Engineer: A tyrosine in a loop marks this site on Methyltransferase type 12, from Nitrospinota. The binder is a 65-residue minibinder.

The target sequence is MQCLLCHSDSEPFTKSQGRSFHLCRVCQLVFVTPDFLLPETEEKERYLEHENSLENQGYVKMFRDKIEVIQQHCTDIQSVLDYGCGYAPVLCALLEREGYSATGYDSYFFPEWEDAAGYDLIVSTEAFEHFRNPRKELERIEAAINDAGYLAVMTKWYPVKDKQPDANAFQSWYYQRDPTHIVFYGPATFAWIADHLGMKSVYDNAFDFVIMRKTNAAEII

The starting design is MSEAEDRRLAREAAAKVGVDIDSDEGLDRLIDLAMEGEVPVSEEETQELLAAVHRYMYRRKRRER

Predicted starting complex, target first:
């Protein structure tokens, strides 16, 4: 079966709760086979249930903590895109409080896309694990990042043992049990993404957050 | 939910706590009061209000750009 991200060969990895997972041999993306994807109407209903629980101090603190890390590792940011902003664009509001110009995109709730728009930072929180076509989403994201701009991604990294995805730990891992979570990322996957998009990592915490910077044309030479 | 409905929910809540929704500061204050449990509505209504205020504030700011 072809990898959803790099299009290389994939192999059976594990099964859990009636879903089958494949592992890409090249980028180590773990993904659900197509027969187990939720209908889009059911997926949207689950997103609305998540949003109805978001407006507490814990989520705001989590977003503020990520903004702090961004401010420590990113420079010259004015325009920000929240990629997968959800039903209520809370992160956009927090970014605006910090003086950024924030735009939200969400395929269900804020689907308008400006082809000519460019951003100094694209932030995506709790969205990457839902991408039905991660290759297309990432290429769209890359095209929208200004020169020397940044991509910041928050998504749980799958468990690893001896630098390989750990199938036994994955099978008991709560993050794969959500039926809307269909693609999963590890260290090798983000290394592949950075290389494919012409970016380099400037920060990661090795479990759920990575920041990459777009290499400008002068640095390629 | 429509922007008109989001605005109506925000205005009704703002009236209960004496804040203004015609400014960014007023909307931010309404959000803060709602998160602190200071708007006199149920917990379910609070979550609905927060979502409505965030959507309204976002769309309002986009028009002002």
């Amino acid at each position: 079966m072809q990898c959803l991200l790099c299009h290389s060969d994939s192999e059976p990895f594990t099964k859990s709760q009636g879903r089958s997972f494949h592992l890409c041999r090249v980028c180590q993306l773990v993904f659900v086979t197509p027969d187990f994807l939720l209908p889009e109407t059911e997926e949207k209903e689950r997103y609305l249930e998540h949003e109805n629980s978001l407006e507490n101090q814990g989520y705001v603190k989590m977003f503020r903590d990520k903004i702090e890390v961004i401010q420590q590792h990113c420079t010259d940011i004015q325009s920000v895109l929240d990629y997968g902003c959800g039903y209520a664009p809370v992160l956009c509001a927090l970014l605006e409080r910090e003086g950024y110009s924030a735009t939200g995109y969400d395929s269900y709730f804020f689907p308008e896309w400006e082809d000519a728009a460019g951003y100094d930072l694209i932030v995506s929180t709790e969205a990457f694990e839902h991408f039905r076509n991660p290759r297309k989403e990432l290429e769209r994201i890359e095209a929208a990042i200004n020169d020397a701009g940044y991509l910041a991604v928050m998504t749980k990294w799958y468990p690893v043992k001896d630098k390989q995805p750990d199938a036994n730990a994955f099978q008991s891992w709560y993050y794969q049990r959500d039926p809307t979570h269909i693609v999963f990322y590890g260290p090798a996957t983000f290394a592949w993404i950075a290389d494919h998009l012409g970016m380099k990592s400037v920060y990661d915490n090795a479990f759920d957050f990575v920041i990459m910077r777009k290499t400008n044309a002068a640095e390629i030479i | 939910m429509s922007e008109a409905e989001d605005r109506r929910l925000a205005r009704e809540a703002a009236a209960k706590v004496g804040v203004d929704i015609d400014s960014d500061e007023g909307l931010d204050r309404l959000i803060d009061l709602a998160m602190e449990g200071e708007v006199p509505v149920s917990e379910e209504e609070t979550q609905e209000l927060l979502a409505a205020v965030h959507r309204y504030m976002y769309r309002r700011k986009r028009r002002e750009r």

How do the two meet?

Analyst: That tyrosine is the target's Tyr87. Binder helix 3 runs past it and on toward the target's Glu96, while binder helix 2 meets the target's Gln57, Val60 and Arg97. Every structure and outcome here is a computer prediction, with nothing measured.

Engineer: The first round is Arg55Ile/Arg59Phe. The binder's Arg55 rests against the target's Tyr87, and its Arg59 against the target's Phe110. Is the variant predicted to be stronger or weaker than the starting baseline?

Analyst: Far weaker, with no reliable docking. Hydrophobic side chains might seem to suit aromatic neighbours, but arginine can lay its positive charge against a ring, and that may be what is lost. The two substitutions can't be separated here.

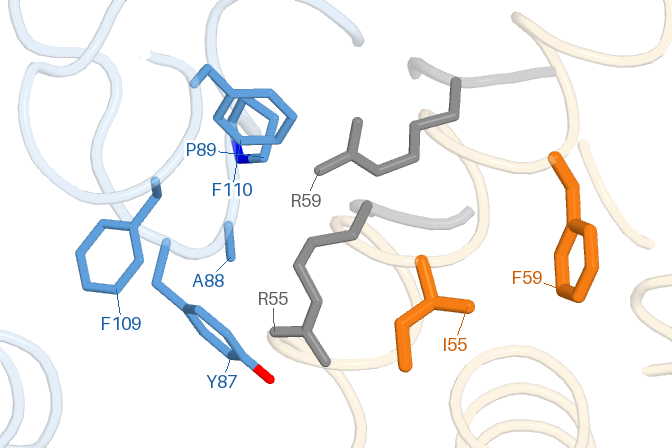
Arg55Ile/Arg59Phe near the target's Tyr87 and Phe110, with old side chains gray, new ones orange and target residues blue. In every panel, a dashed line is a polar contact in that particular model; the discussion ignores those that don't recur across predictions.

Engineer: Next is Leu50Phe/Tyr58Arg. Leu50 touches the target's Glu55. Tyr58 nestles among the target's Pro89, Cys92, Thr103, Gly104 and Phe110, hydrogen bonding to the Gly104 backbone. Is the predicted effect affinity-enhancing, affinity-reducing or neutral?

Analyst: Sharply affinity-reducing, and the model can't place the binder with confidence. A flexible, charged arginine probably fits that largely nonpolar pocket poorly, though Phe50 may contribute.

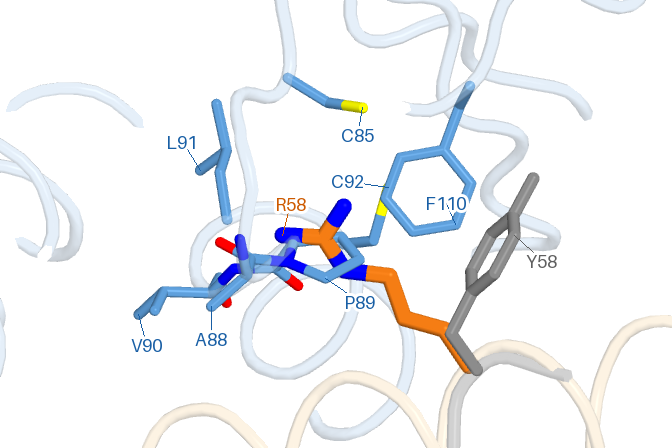
Tyr58Arg, laid onto the baseline pose, near the target's Pro89, Cys92 and Phe110.

Engineer: Leu50Asn/Tyr58Glu replaces the same two residues, with the same contacts. What is it expected to do to the strength of the complex?

Analyst: Weaken it greatly, again leaving no dependable pose. Neither charge works at position 58 in these pairs, which suggests the missing ring matters, but position 50 changes both times too.

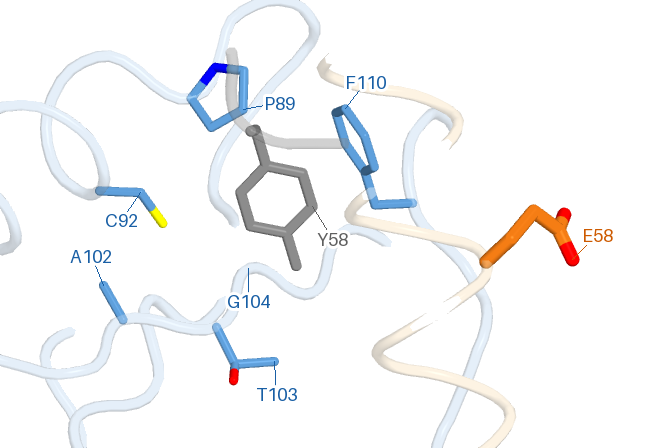
Tyr58Glu, laid onto the baseline pose, near the target's Pro89, Thr103 and Gly104.

Engineer: Take Met35Leu/Arg55Glu. Met35 lies against the target's Gln57 and Val60, and Arg55 against the target's Tyr87. Would you predict a stronger or weaker binder?

Analyst: Much weaker, with no convincing complex. Methionine to leucine is conservative, so I suspect the charge reversal, though this pair can't establish that.

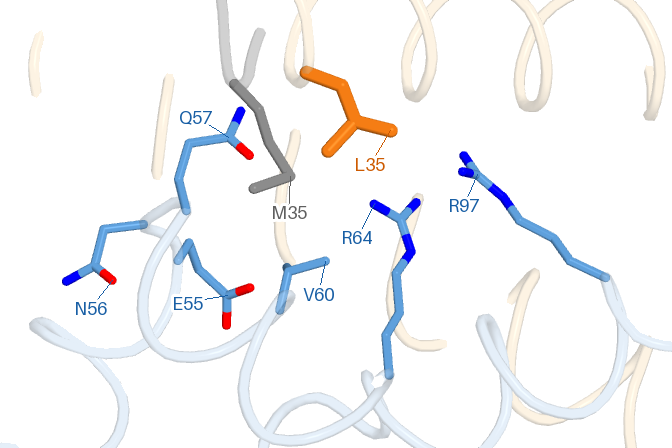
Met35Leu, laid onto the baseline pose, near the target's Gln57 and Val60.

Engineer: Now Arg55Asp alone, at that contact with the target's Tyr87. Which better describes the prediction, stronger than the baseline or weaker?

Analyst: Far weaker, and no binding mode is trustworthy. This single substitution is enough to undo the modelled complex. Aspartate probably lacks both the reach and the positive charge to engage the ring. The starting design remains the baseline.

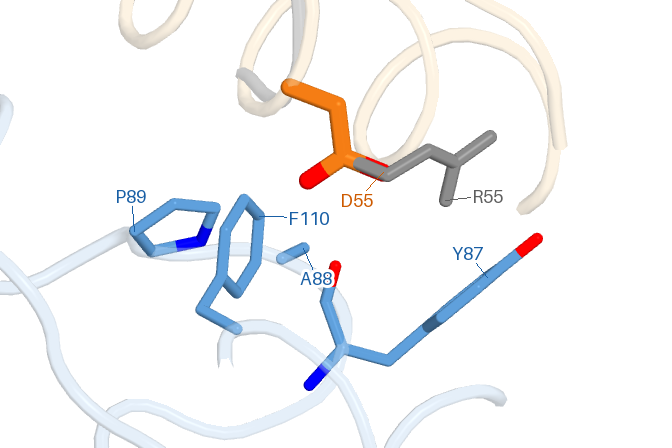
Arg55Asp, laid onto the baseline pose, near the target's Tyr87 and Phe110.

Engineer: In Gln47Lys/Arg62Met, the binder's Gln47 starts against the target's Glu55, and Arg62 hydrogen bonds to the target's Thr103. How do you classify the predicted effect on affinity?

Analyst: Affinity-enhancing, so this becomes the baseline. Lys47 only grazes the target's Asn52 and Ser53, and Met62 the target's Ala102. The binder's Arg65 takes over hydrogen bonding to Thr103. These light contacts don't really explain the gain or single out either substitution.

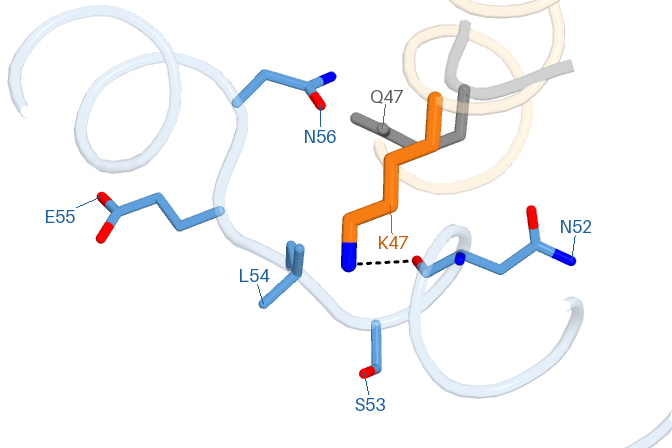
Gln47Lys near the target's Asn52, Ser53 and Glu55.

Engineer: This round is Met35Leu alone. Met35 contacts the target's Gln57 and Val60, with a backbone hydrogen bond to Gln57. What does it do to the modelled strength of the complex?

Analyst: Strengthens it, and Leu35 is carried forward. It keeps those contacts and adds the target's Asn56, while the binder's Ala51 settles against the target's Tyr87. The branched, less flexible leucine may sit more snugly. Its earlier failure now points to the accompanying Arg55Glu.

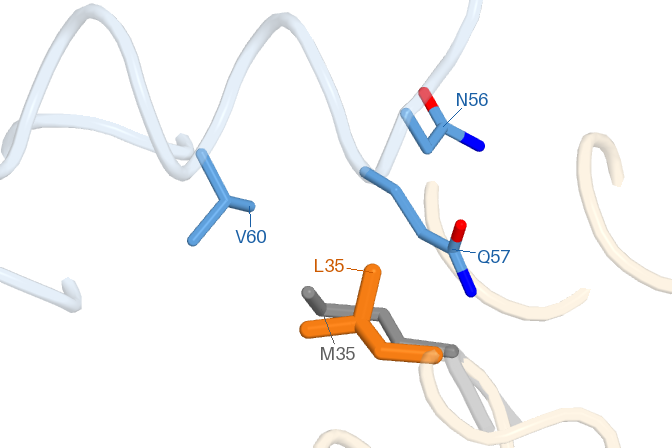
Met35Leu near the target's Asn56, Gln57 and Val60.

Engineer: Consider Asp32Phe/Arg55Lys. Asp32 forms a salt bridge with the target's Arg97. Arg55 lies on the target's Tyr87 and now hydrogen bonds to its backbone. Would you expect stronger or weaker binding?

Analyst: Much weaker, with the binder's placement uncertain. Phenylalanine can't form the salt bridge, and lysine keeps the charge but lacks arginine's flat, hydrogen-bonding guanidinium group. Either loss could be responsible.

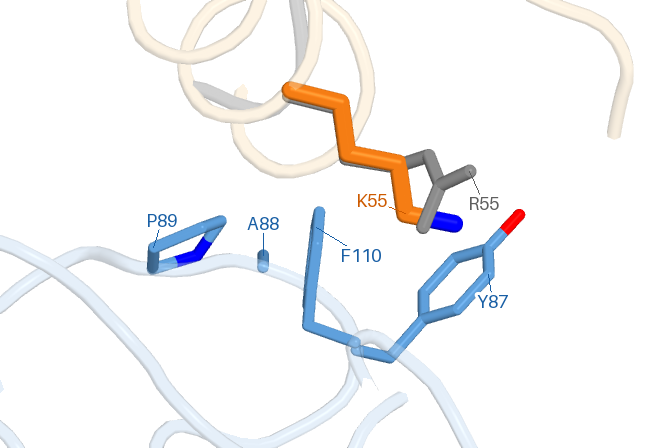
Arg55Lys, laid onto the baseline pose, near the target's Tyr87 and Phe110.

Engineer: Then Ile21Val/His54Tyr. Ile21, in a binder loop, has no lasting contact with the target, and His54 touches the target's Val90. Is the predicted binder stronger or weaker?

Analyst: Stronger, and both substitutions join the baseline. Tyr54 spreads across the target's Ala88, Val90 and Ala93, while Val21 stays out of the interface. A larger ring covering these small nonpolar residues is the plausible reason, though it isn't tested alone.

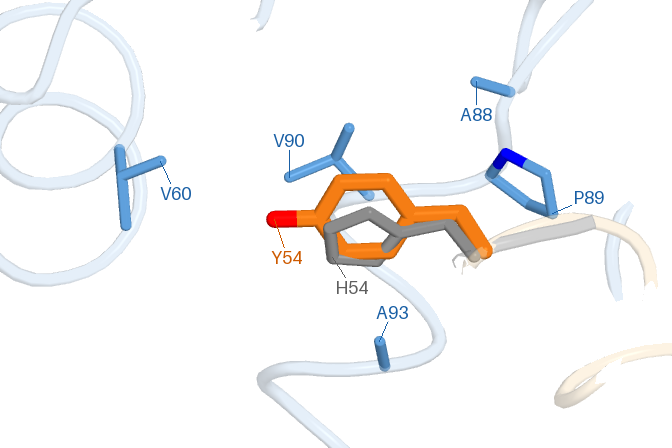
His54Tyr near the target's Ala88, Val90 and Ala93.

Engineer: In Thr46Arg/Arg55Met, Thr46 starts out just brushing the target's Glu55. The binder's Arg55 has its hydrogen bond to the target's Tyr87 and contacts both that ring and the target's Phe110. Is it predicted to enhance affinity, reduce it or be neutral?

Analyst: Reduce it heavily, with no well-defined pose. Methionine offers length without the charge or hydrogen-bond donors, which may be why, although Arg46 could also interfere.

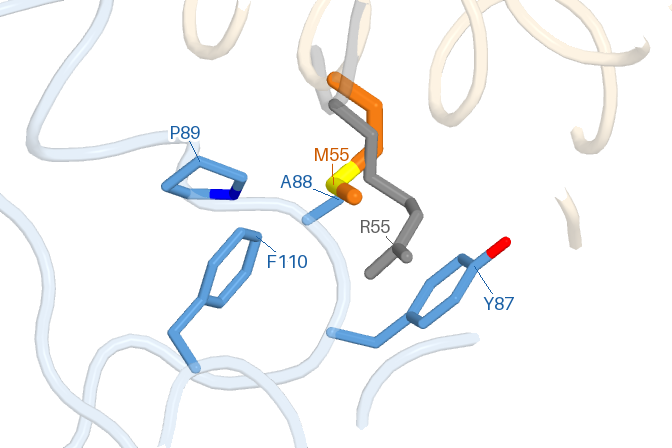
Arg55Met near the target's Tyr87 and Phe110.

Engineer: Next, Met57Gln/Lys61Arg. The binder's Met57 skims the target's Ala93, and Lys61 lies against the target's Glu96 in a salt bridge. What happens to the computed strength of the complex?

Analyst: It rises, making this the baseline. Gln57 still only skims Ala93, and Arg61 touches Glu96 without the salt bridge. The binder's Asp28 also loses a backbone hydrogen bond to the target's Arg97. The contacts don't account for the improvement.

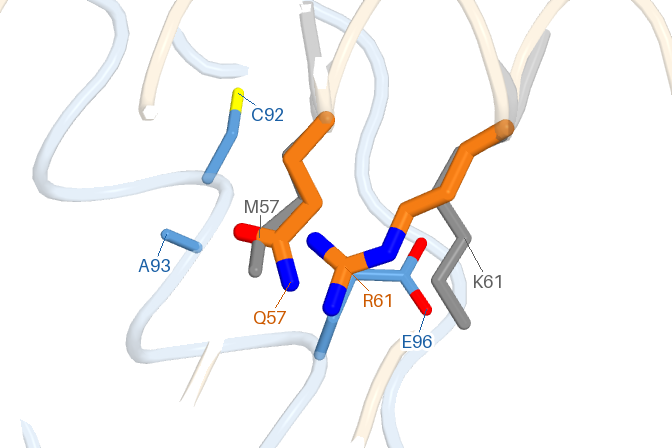
Lys61Arg and Met57Gln near the target's Ala93 and Glu96.

Engineer: Arg55Leu/Tyr58Leu changes the residue on the target's Tyr87 and Phe110, and the one in the pocket by the target's Pro89 and Gly104. Would you call the predicted result stronger or weaker?

Analyst: Far weaker, and no credible docking emerges. Leucine supplies neither a flat group nor a side-chain hydrogen bond, so nonpolar bulk appears insufficient in at least one of these places.

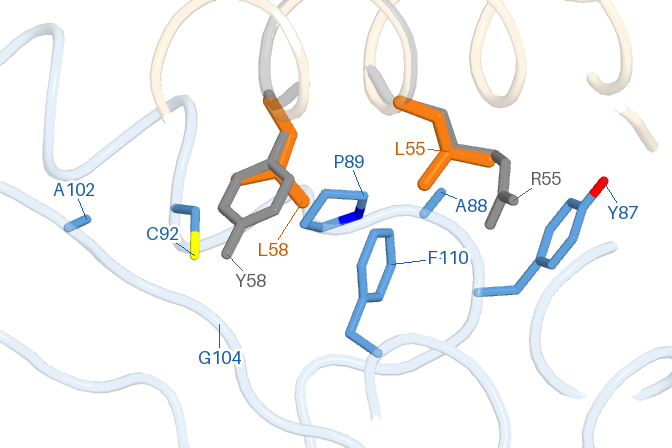
Tyr58Leu and Arg55Leu, laid onto the baseline pose, near the target's Tyr87, Pro89 and Phe110.

Engineer: Now Asp32Thr/Leu35Met. Asp32 pairs with the target's Arg97, and Leu35 covers the target's Asn56, Gln57 and Val60. Which describes the prediction, a stronger binder or a weaker one?

Analyst: A weaker one, though it still docks. Thr32 makes no consistent contact, and Met35 keeps Gln57 and Val60 but loses Asn56 and the backbone hydrogen bond. Leucine has already beaten methionine here, so both the reversion and the lost salt bridge may cost something.

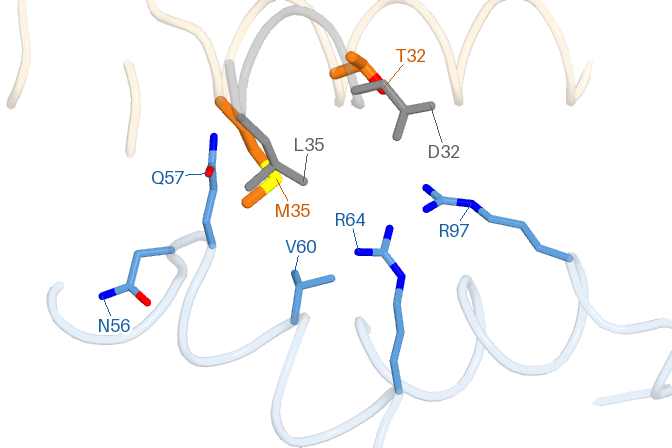
Leu35Met and Asp32Thr near the target's Gln57, Val60 and Arg97.

Engineer: With Arg55Asp/Gln57Asn, the binder's Arg55 starts on the target's Tyr87 and Phe110, and the binder's Gln57 barely reaches the target's Ala93. How would you classify the expected effect on affinity?

Analyst: Strongly affinity-reducing, with no secure placement. Arg55Asp does this by itself in the starting design, so it is the likely cause, and the gains since then don't rescue it.

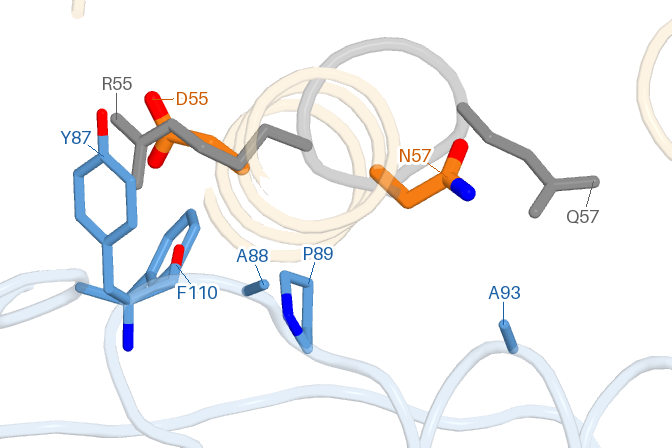
Arg55Asp and Gln57Asn, laid onto the baseline pose, near the target's Tyr87, Ala93 and Phe110.

Engineer: What does Arg59Leu do to the predicted strength of the complex? Arg59 now only grazes the target's Phe110.

Analyst: Nothing notable, so the baseline stays. Leu59 grazes Phe110 too, and the binder's Tyr54 loses contact with the target's Ala88. Position 59 seems peripheral, which casts more suspicion on Arg55Ile in the first round, though phenylalanine at 59 is never tested alone.

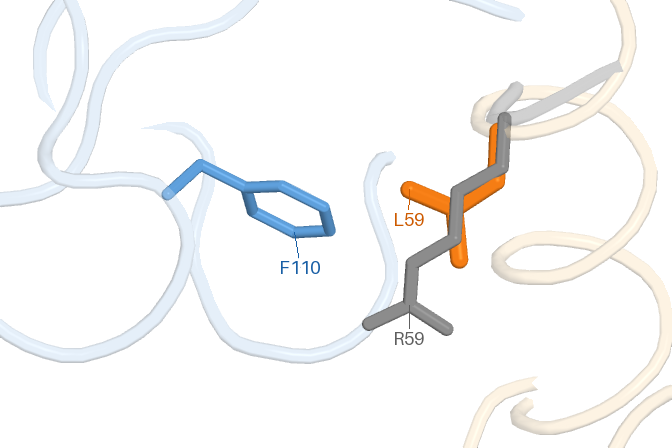
Arg59Leu near the target's Phe110.

Engineer: Take Asp32Asn/Glu36Phe. Asp32 has its salt bridge to the target's Arg97, and Glu36 lightly touches the target's Gln57. Would the modelled binding be stronger or weaker?

Analyst: Much weaker, without a dependable pose. Asparagine keeps aspartate's shape but drops its charge. Since the variant with uncharged Thr32 still docks, the bulky Phe36 or the loss of a second acid may add to the damage.

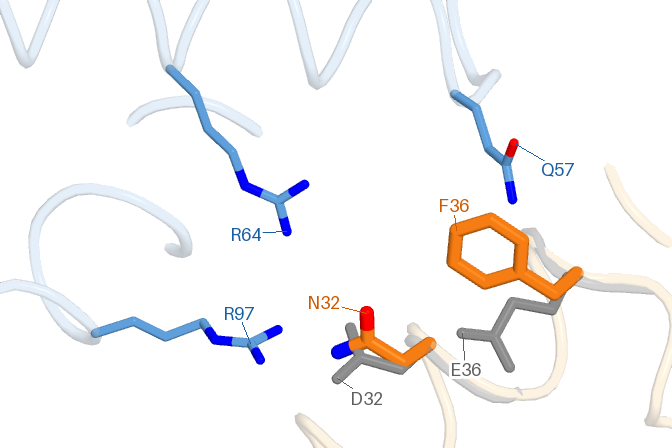
Glu36Phe and Asp32Asn, laid onto the baseline pose, near the target's Gln57, Arg64 and Arg97.

Engineer: Then Ala51Ser, where Ala51 sits against the target's Tyr87. Is the prediction stronger or weaker than the baseline?

Analyst: Neither; it is predicted to bind about equally, and Ala51 stays. Ser51 makes only glancing contact with the target's Asn52, Glu55, Tyr87 and Ala88, and the binder's Arg55 loses its hydrogen bond to the Tyr87 backbone. That bond alone therefore probably doesn't explain the preference for arginine.

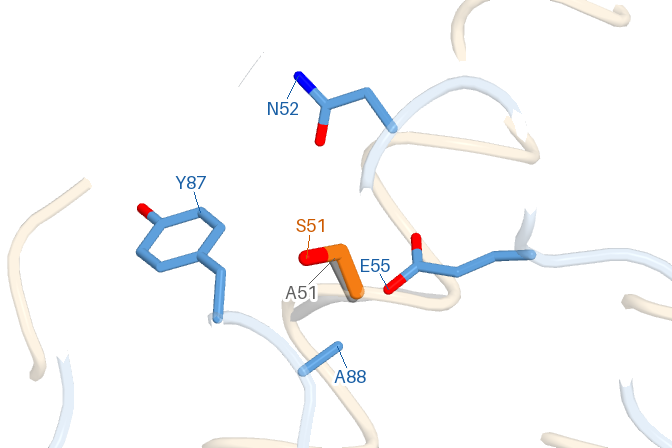
Ala51Ser near the target's Asn52, Glu55, Tyr87 and Ala88.

Engineer: In Asp32Arg/Arg61Lys, Asp32 starts paired with the target's Arg97, and Arg61 rests on the target's Glu96. Is the predicted effect affinity-enhancing, affinity-reducing or neutral?

Analyst: Severely affinity-reducing. Arg32 finds no stable partner, and the binder's Tyr54 loses the target's Ala88. Lys61 restores the salt bridge to Glu96, and the binder's Arg65 gains a hydrogen bond to the target's Thr103, but these don't compensate. Earlier baselines tolerate Lys61, so repulsion between Arg32 and Arg97 is the likelier cause.

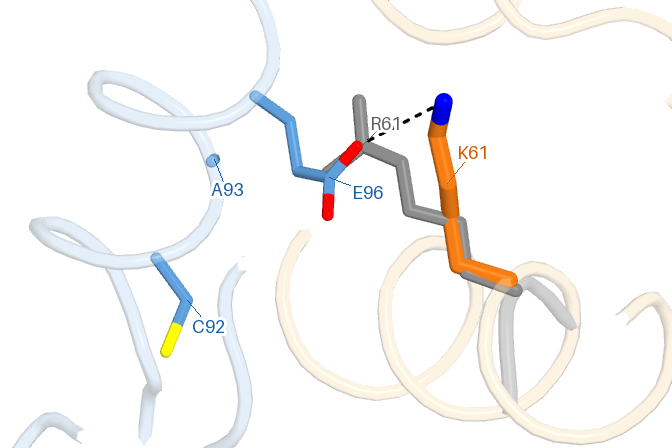
Arg61Lys near the target's Cys92, Ala93 and Glu96.

Engineer: Which design comes out best overall?

Analyst: The one carrying Ile21Val/Met35Leu/Gln47Lys/His54Tyr/Met57Gln/Lys61Arg/Arg62Met. It is predicted to bind far better than the starting design, and its interface is modelled with confidence.

Its sequence is MSEAEDRRLAREAAAKVGVDVDSDEGLDRLIDLALEGEVPVSEEETKELLAAVYRYQYRRRMRER

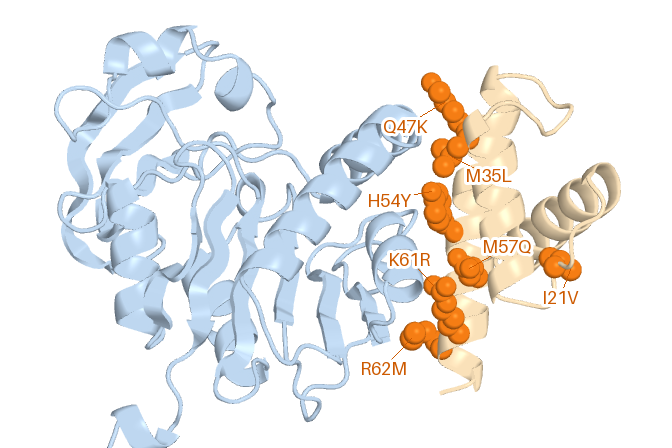
The final complex, with the target pale blue, the binder pale orange and the side chains that differ from the start as orange spheres.

Engineer: So what does this target want from a binder?

Analyst: On helix 3, the predictions favor Arg55 against the target's Tyr87 and Phe110, and Tyr58 in the pocket by the target's Pro89, Cys92 and Gly104. Every variant replacing either fares far worse, although only Arg55Asp is tested alone. They also favor Tyr54 over the target's Ala88, Val90 and Ala93.

On helix 2, they favor leucine at 35 against the target's Asn56, Gln57 and Val60, and an acid at 32, which joins Asp28 in salt bridging the target's Arg97. Toward the binder's end, the best design sets Arg61 and Arg65 against the target's Glu96, with Arg65 also hydrogen bonding to the target's Ser101 and Ala102 backbone.

There is some latitude, since serine at 51 and leucine at 59 are predicted to be neutral. The predictions argue against trading Arg55 or Tyr58 for plain hydrophobic bulk or an acid, and against removing or reversing the negative charge at 32.